Designing a minibinder against a universal stress protein

The starting design, a helical minibinder of 93 residues, sits against a universal stress protein from Gammaproteobacteria. All structures and binding outcomes here are computed, and none has been measured.

Target sequence: MAIYQHILVAIDLHPTCDEIILKRAHELATMNNATLSAIHAVEHINAYGVAQAYPAVMDLEGEMCAEARKQLAELSSKFSIPADRQYVEVGSPKVVILDKLKKLKSDLIIIGSHGRHGIGILFGSTASAVIHHLTCDALVIKIPDHKIT

Starting binder: MMKFKDLMKLAKNIAKVFLEYLMNVYDNTGDDDEFYDAEYRARKQLEKMLKFLFKRYFKENGIEGPSDEFIDEIVESIVDKFFEKFEKEIKKR

The two are predicted to dock like this:
């Protein structure tokens, strides 16, 4: 009996890191004969107060979404994820990922986590925040620091 | 019509808005992990916004030459200076 039927993978649109995550997600989906969907979150332009100071940048959100859809399509095509299972959502990663998991009734989320050394410690905030609120299984893929640049 | 110097000024002013955001988070959180997470997310968003601002500028002015790598280098220079100044500022506190 397959363990998973509906897998969602969250990616940051960093080609080197995302390919590691997507390869693992594709392998697991194939092993389980599961559907695989991919999601990327685009943060609101106004999340940092920029739009209040510089209203002329409000239309960047649309441009950022369009580019994210293009990049997600290019990456997803390498791993046989069809266009109707590719999601670009506007909002915080935590909110958009948890909402999509509920809507798709996913039974597994695959997310990346990374750490840094030599410059400072960066925390895997997306991974930690999503794991805290999950209602399904999670696979956290550790990204080696030398792959992040 | 915006000139390149005006684009550079806008980019630096946007970076200052992110600095103000991060200073507020720094002043109001007692949790180092929460702060470094906010710093990471803010840095990534600033990089994305600046890259799109420069891409739009070149497209709207019919300038075809700049590669994504060239734009990334300009953006990285601005963001690195921003975070270097920011790190010095929080050390004073």
């Amino acid at each position: 009996m397959a363990i998973y039927q509906h897998i969602l993978v969250a990616i940051d649109l960093h080609p080197t890191c995302d390919e590691i995550i997507l390869k693992r997600a594709h392998e697991l989906a194939t092993m389980n004969n599961a559907t695989l969907s991919a999601i990327h979150a685009v943060e609101h332009i106004n999340a940092y107060g920029v739009a209040q100071a510089y209203p002329a940048v409000m239309d960047l959100e649309g441009e950022m979404c369009a580019e994210a859809r293009k990049q997600l399509a290019e990456l997803s095509s390498k791993f046989s994820i069809p266009a109707d299972r590719q999601y670009v959502e506007v909002g915080s990663p935590k909110v958009v990922i948890l909402d999509k998991l509920k809507k798709l009734k996913s039974d597994l989320i695959i997310i990346g986590s990374h750490g840094r050394h030599g410059i400072g410690i960066l925390f895997g905030s997306t991974a930690s925040a999503v794991i805290h609120h999950l209602t399904c299984d999670a696979l956290v893929i550790k990204i080696p620091d030398h792959k992040i640049t | 019509m915006m000139k390149f110097k005006d684009l550079m000024k806008l980019a630096k002013n946007i970076a200052k808005v992110f600095l103000e955001y991060l200073m507020n988070v720094y002043d109001n959180t007692g949790d180092d992990d929460e702060f470094y997470d906010a710093e990471y997310r803010a840095r990534k968003q600033l990089e994305k916004m600046l890259k799109f601002l420069f891409k739009r500028y070149f497209k709207e002015n019919g300038i075809e030459g700049p590669s994504d790598e060239f734009i990334d280098e300009i953006v990285e220079s601005i963001v690195d200076k921003f975070f270097e100044k920011f790190e010095k500022e929080i050390k004073k506190r």

The binder's first helix covers target Tyr48, Val50 and Tyr54. Its second runs past target Tyr48 to the stretch from Asp59 to Glu67, and also reaches His114 and Phe123. Each mutant changes binder residues in the working design, the best so far, and is compared with it.

1. Problem: Arg56, in the second helix, forms salt bridges with target Asp59 and Glu63. What does Arg56Pro do? Solution: Predicted affinity decreases. Proline makes no lasting contact, and binder Tyr40 leaves target His114. Lost charge pairing and a disturbed helix are both plausible causes.

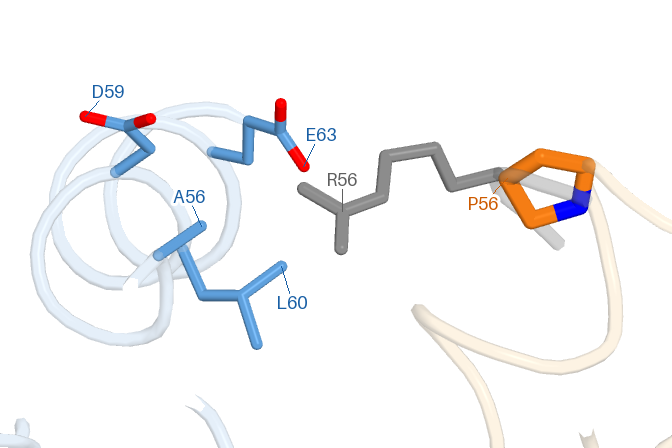
Arg56Pro near target Asp59, Leu60 and Glu63, with the old side chain gray, the new one orange and target residues blue. Each close-up shows one of several predicted models, with close polar atoms joined by dashes; the text follows the consensus of the predictions, so the two can differ.

2. Problem: Phe18, in the first helix, lies against target Tyr48 and Val50, and Gln45, in the second, against Tyr48. How does Phe18Trp/Gln45Lys fare? Solution: It is predicted to be very damaging. The binder cannot be placed reliably. A larger ring may crowd this largely nonpolar patch, or lysine's charge may suit it poorly.

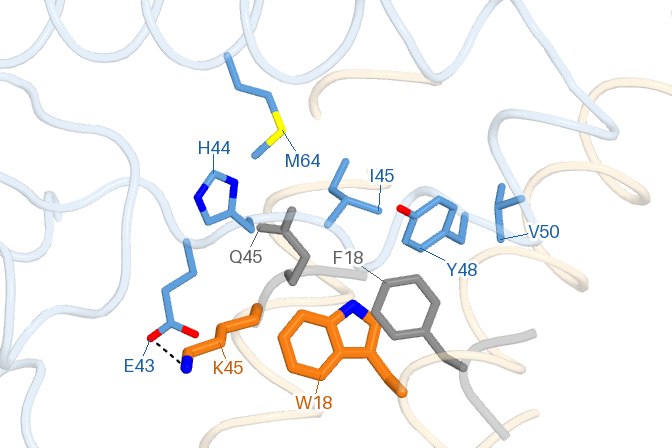
Phe18Trp/Gln45Lys with target Ile45, Tyr48 and Val50.

3. Problem: Tyr21, in the first helix, rests on target Tyr48. What follows from Tyr21Phe? Solution: The change is predicted to be tolerated, without gain, so tyrosine stays. Phenylalanine keeps the contact, suggesting that the hydroxyl matters little, although binder Tyr40 loses target His114.

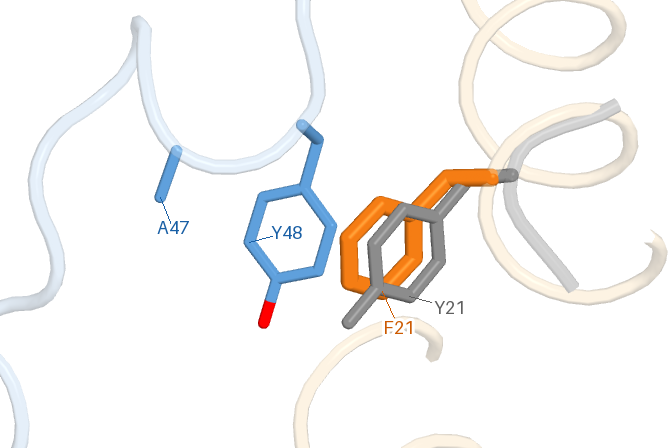
Tyr21Phe beside target Ala47 and Tyr48.

4. Problem: Asn13, in the first helix, touches target Tyr54. Does Asn13Asp make a difference? Solution: Predicted affinity is about the same, and asparagine stays. Aspartate keeps the contact and adds a hydrogen bond to Tyr54, whose benefit may be offset by the cost of shielding a charge from water.

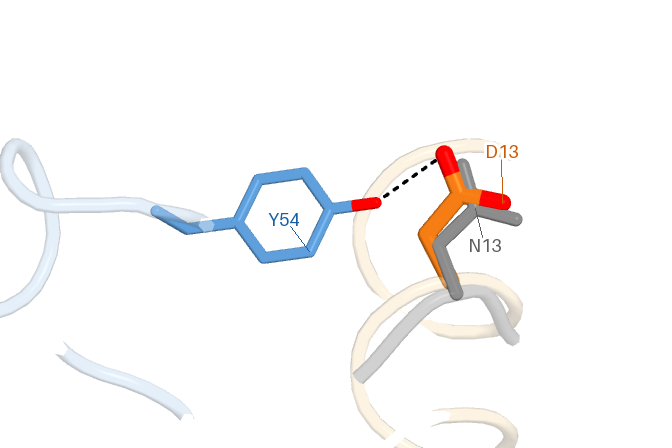
Asn13Asp beside target Tyr54.

5. Problem: Arg41, in the second helix, grazes target Glu43 and Tyr48, while Arg56 pairs with target Asp59 and Glu63. What about Arg41Lys/Arg56Glu? Solution: Predicted affinity decreases sharply, and no dependable binding geometry emerges. Glutamate facing two acids would probably be repelled, though the lysine may share the blame.

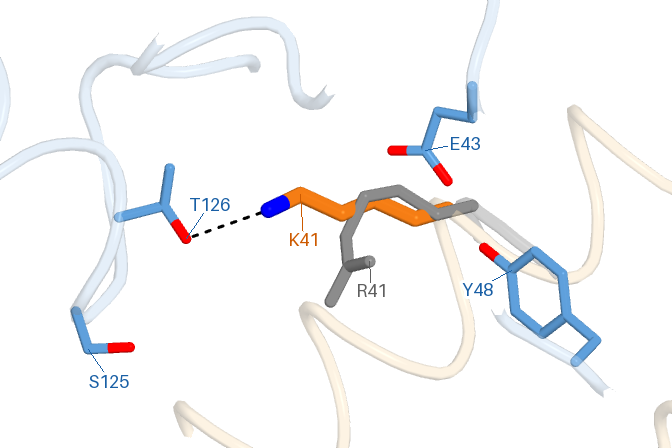
Arg41Lys near target Glu43, Tyr48, Ser125 and Thr126.

6. Problem: Gln45 contacts target Tyr48, and Arg56 bridges the two target acids. How does Gln45Asn/Arg56Met compare? Solution: It is inferior by the score, and its placement is uncertain. Methionine cannot form salt bridges and asparagine has less reach than glutamine, so either could be responsible.

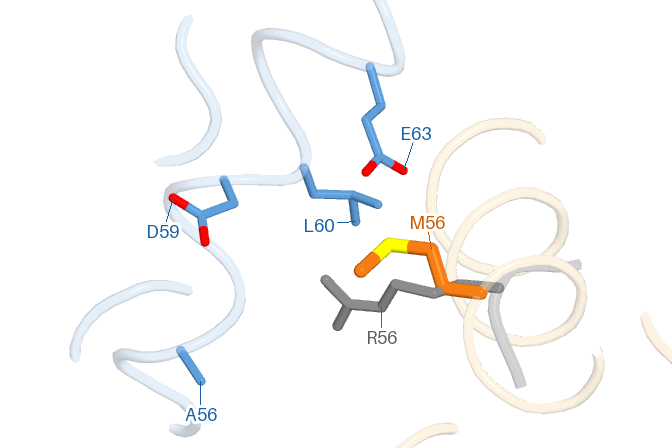
Arg56Met near target Asp59, Leu60 and Glu63.

7. Problem: Val17, in the first helix, touches target Val50 and Tyr54. Tyr21 and Gln45 touch target Tyr48, and Ala38, in the second helix, has no regular partner. What does Val17Ala/Tyr21Ile/Ala38Leu/Gln45Phe do? Solution: It is predicted to be advantageous and becomes the working design. Phe45 spreads across target Glu43, Ile45 and Tyr48. Ala17 retains target Val50, while Ile21 and Leu38 only brush Tyr48. Binder Asn13 gains a backbone hydrogen bond with target Tyr54, though binder Ile14 and Met49 lose target Val50. The broad aromatic contact may help, but none of the four changes is tested alone.

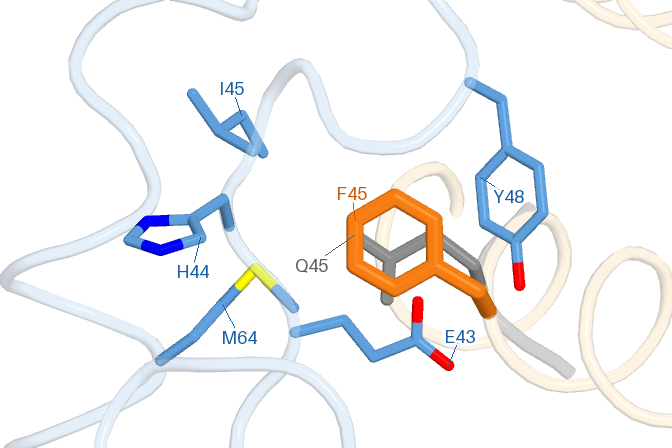
Gln45Phe among target Glu43, Ile45, Tyr48 and Met64.

8. Problem: Asn13 now hydrogen-bonds with target Tyr54, and Arg41 forms a salt bridge with target Glu43. What follows from Asn13Ile/Arg41Ser? Solution: It is expected to hurt badly. The model finds no convincing fit. Serine cannot replace the salt bridge, and branched isoleucine may sit poorly against Tyr54.

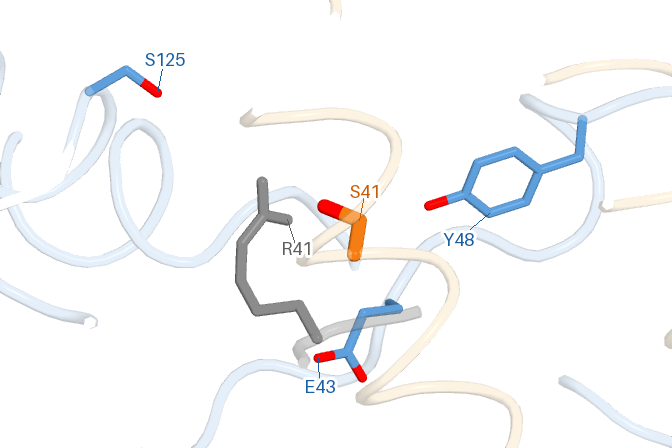
Arg41Ser near target Glu43, Tyr48 and Ser125.

9. Problem: Besides its two salt bridges, Arg56 now leans on target Leu60 and hydrogen-bonds to the backbone of target Ala56. How does Arg56Ile fare? Solution: Predicted affinity decreases steeply, leaving the binder's position unresolved. This lone change suggests that a nonpolar side chain cannot replace arginine's charge and reach.

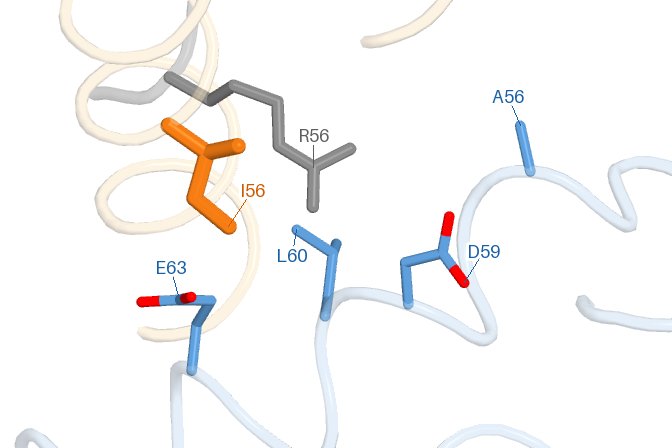
Arg56Ile near target Ala56, Asp59, Leu60 and Glu63.

10. Problem: Leu10, in the first helix, touches target Tyr54, and Ile21 skims target Tyr48 and Val50. In the second helix, Tyr36 has no stable partner and Arg56 holds the target acids. What about Leu10Phe/Ile21Val/Tyr36Met/Arg56Ala? Solution: The mutant is far inferior by the score. Phe10 shifts to target Val57, Val21 meets Tyr48, Met36 grazes Arg116, and Ala56 has no lasting contact. New hydrogen bonds to target Asp12 and Thr126 do not compensate. Losing arginine probably contributes, as may reduced contact with target Tyr54.

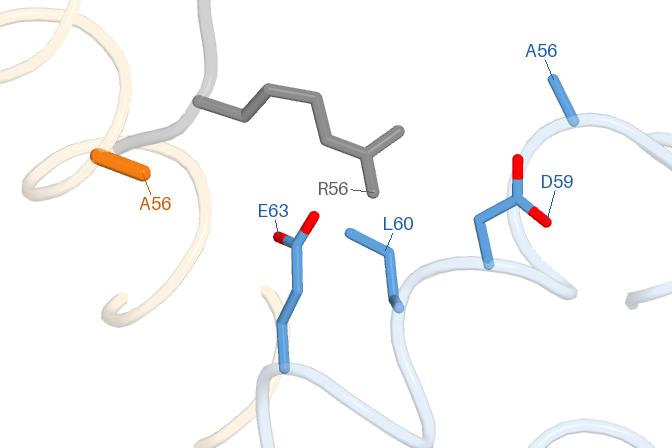
Arg56Ala near target Asp59, Leu60 and Glu63.

11. Problem: Phe52, in the second helix, lies across target Leu60, Glu63, Met64 and Glu67. What does Phe52Val do? Solution: Predicted affinity increases, and this becomes the working design. Valine keeps all four partners. Binder Lys51 gains a salt bridge with target Glu67, binder Met49 reaches target Met64, and binder Lys48 trades Met64 for a hydrogen bond to the backbone of target Asp12. The smaller side chain probably lets its neighbours settle closer.

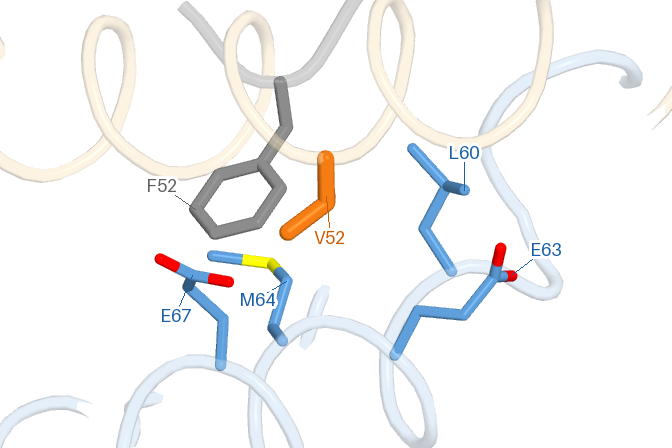
Phe52Val against target Leu60, Glu63, Met64 and Glu67.

12. Problem: Phe45 now spans target Glu43, Ile45, Tyr48 and Met64, and Leu53, in the second helix, touches target Val57 and Leu60. How does Phe45Asn/Leu53Met compare? Solution: It is predicted to be severely damaging. Asn45 hydrogen-bonds to target Tyr48 but loses the other three partners, and Met53 keeps only Leu60. A hydrogen bond seems poor payment for so much lost packing.

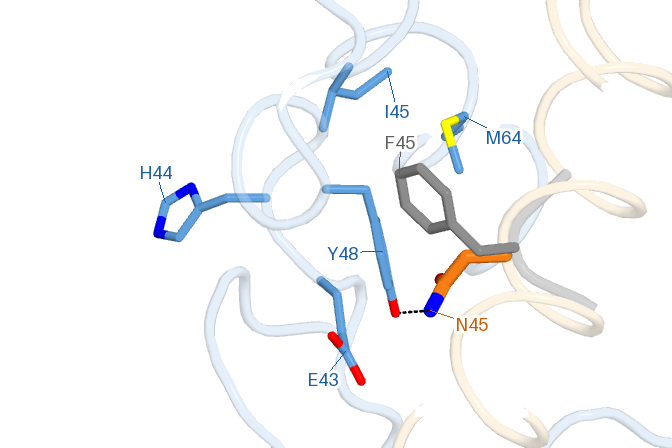
Phe45Asn among target Glu43, Ile45, Tyr48 and Met64.

13. Problem: Phe18 contacts target Tyr48 and Val50, and Lys48, in the second helix, bonds to the backbone of target Asp12. What follows from Phe18Met/Lys48Ala? Solution: The pair is expected to help and is carried forward. Met18 keeps both partners, while Ala48 gives up the hydrogen bond and just reaches target Met64. Flexible methionine may fit more easily, but the contacts do not explain the gain.

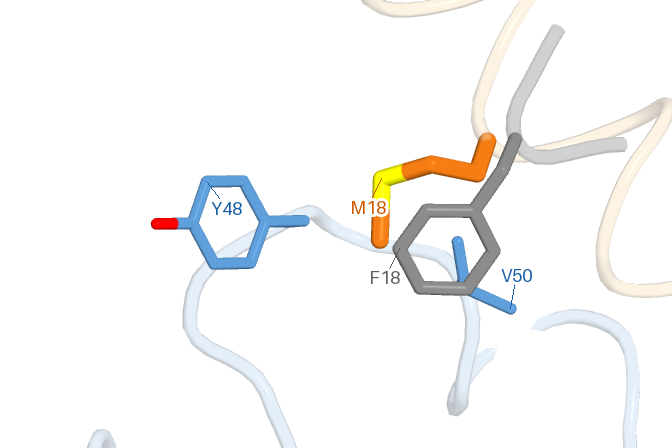
Phe18Met beside target Tyr48 and Val50.

14. Problem: Asn13 bonds with target Tyr54, Lys51 pairs with target Glu67, and Leu53 touches target Val57 and Leu60. Asp68, in the third helix, pairs with target Lys70 but lies near Glu67. What about Asn13Tyr/Lys51Tyr/Leu53Ile/Asp68Glu? Solution: Predicted affinity decreases. Tyr13 moves to target Ala53, Tyr51 touches Glu67 without a salt bridge, and Ile53 loses Val57. Glu68 keeps target Lys70 but now lies near both Glu67 and Glu74. Lost contacts and added repulsion could each contribute.

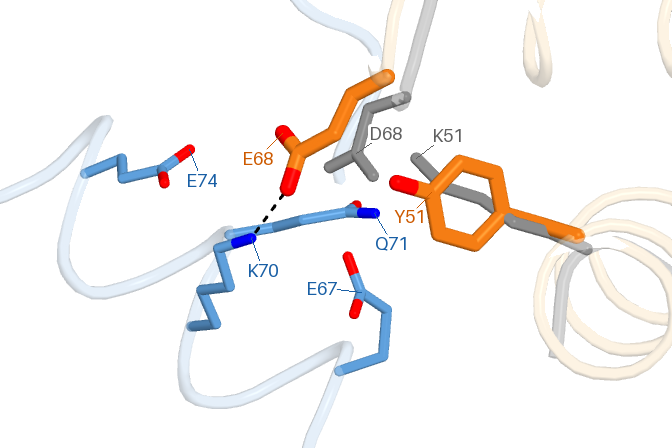
Lys51Tyr/Asp68Glu near target Glu67, Lys70 and Glu74.

15. Problem: Ile14, in the first helix, rests on target Tyr54, and Met18 on target Tyr48 and Val50. How does Ile14Glu/Met18Phe fare? Solution: It is expected to hurt considerably. Glu14 hydrogen-bonds with Tyr54, but binder Leu10 and Asn13 lose that residue. Phe18 keeps both partners. Since earlier working designs carry Phe18, the new charge is the likelier culprit, though it is not isolated.

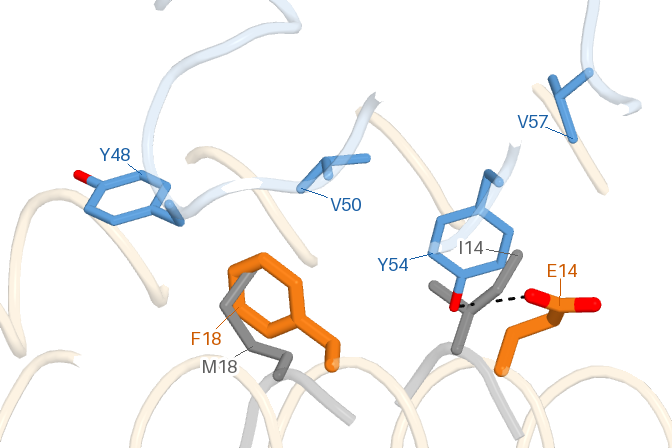
Ile14Glu/Met18Phe with target Tyr48, Val50, Tyr54 and Val57.

The best design overall is mutant 13, which carries Val17Ala/Phe18Met/Tyr21Ile/Ala38Leu/Gln45Phe/Lys48Ala/Phe52Val. It is far superior to the start by the score, and its interface is modelled with confidence.

Final binder: MMKFKDLMKLAKNIAKAMLEILMNVYDNTGDDDEFYDLEYRARKFLEAMLKVLFKRYFKENGIEGPSDEFIDEIVESIVDKFFEKFEKEIKKR

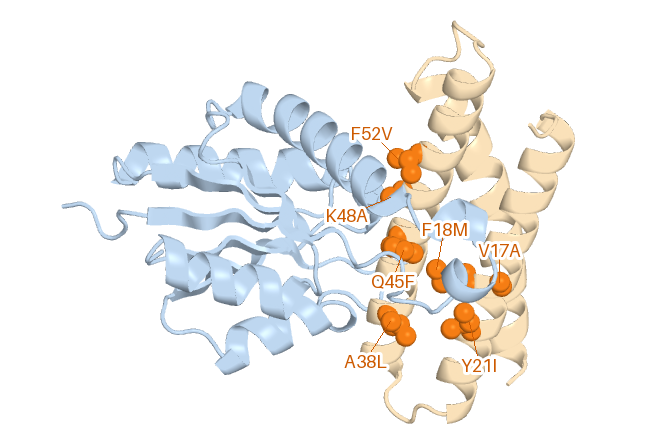
The final complex, with the target pale blue, the binder pale orange and side chains that differ from the start as orange spheres.

The predictions favor a largely nonpolar centre with matched charges around it. Target Ile45, Tyr48 and Val50 are covered by binder Phe45 and the aliphatic Met18 and Ile21, while target Tyr54 is cradled by binder Leu10, Asn13, Ile14 and Ala17. Along target Val57, Leu60 and Met64, the favored binder has Met49, Leu53 and a compact valine at position 52. Target Asp59 and Glu63 call for binder Arg56, since every mutant replacing it is predicted to bind worse. Binder Arg41 and Lys51 supply positive charge for target Glu43 and Glu67.

The predictions argue against removing those charges, adding acids near the target's acids, or trading broad packing for hydrogen bonds. Outside positions 52 and 56, most of these preferences rest on combined changes and are less certain.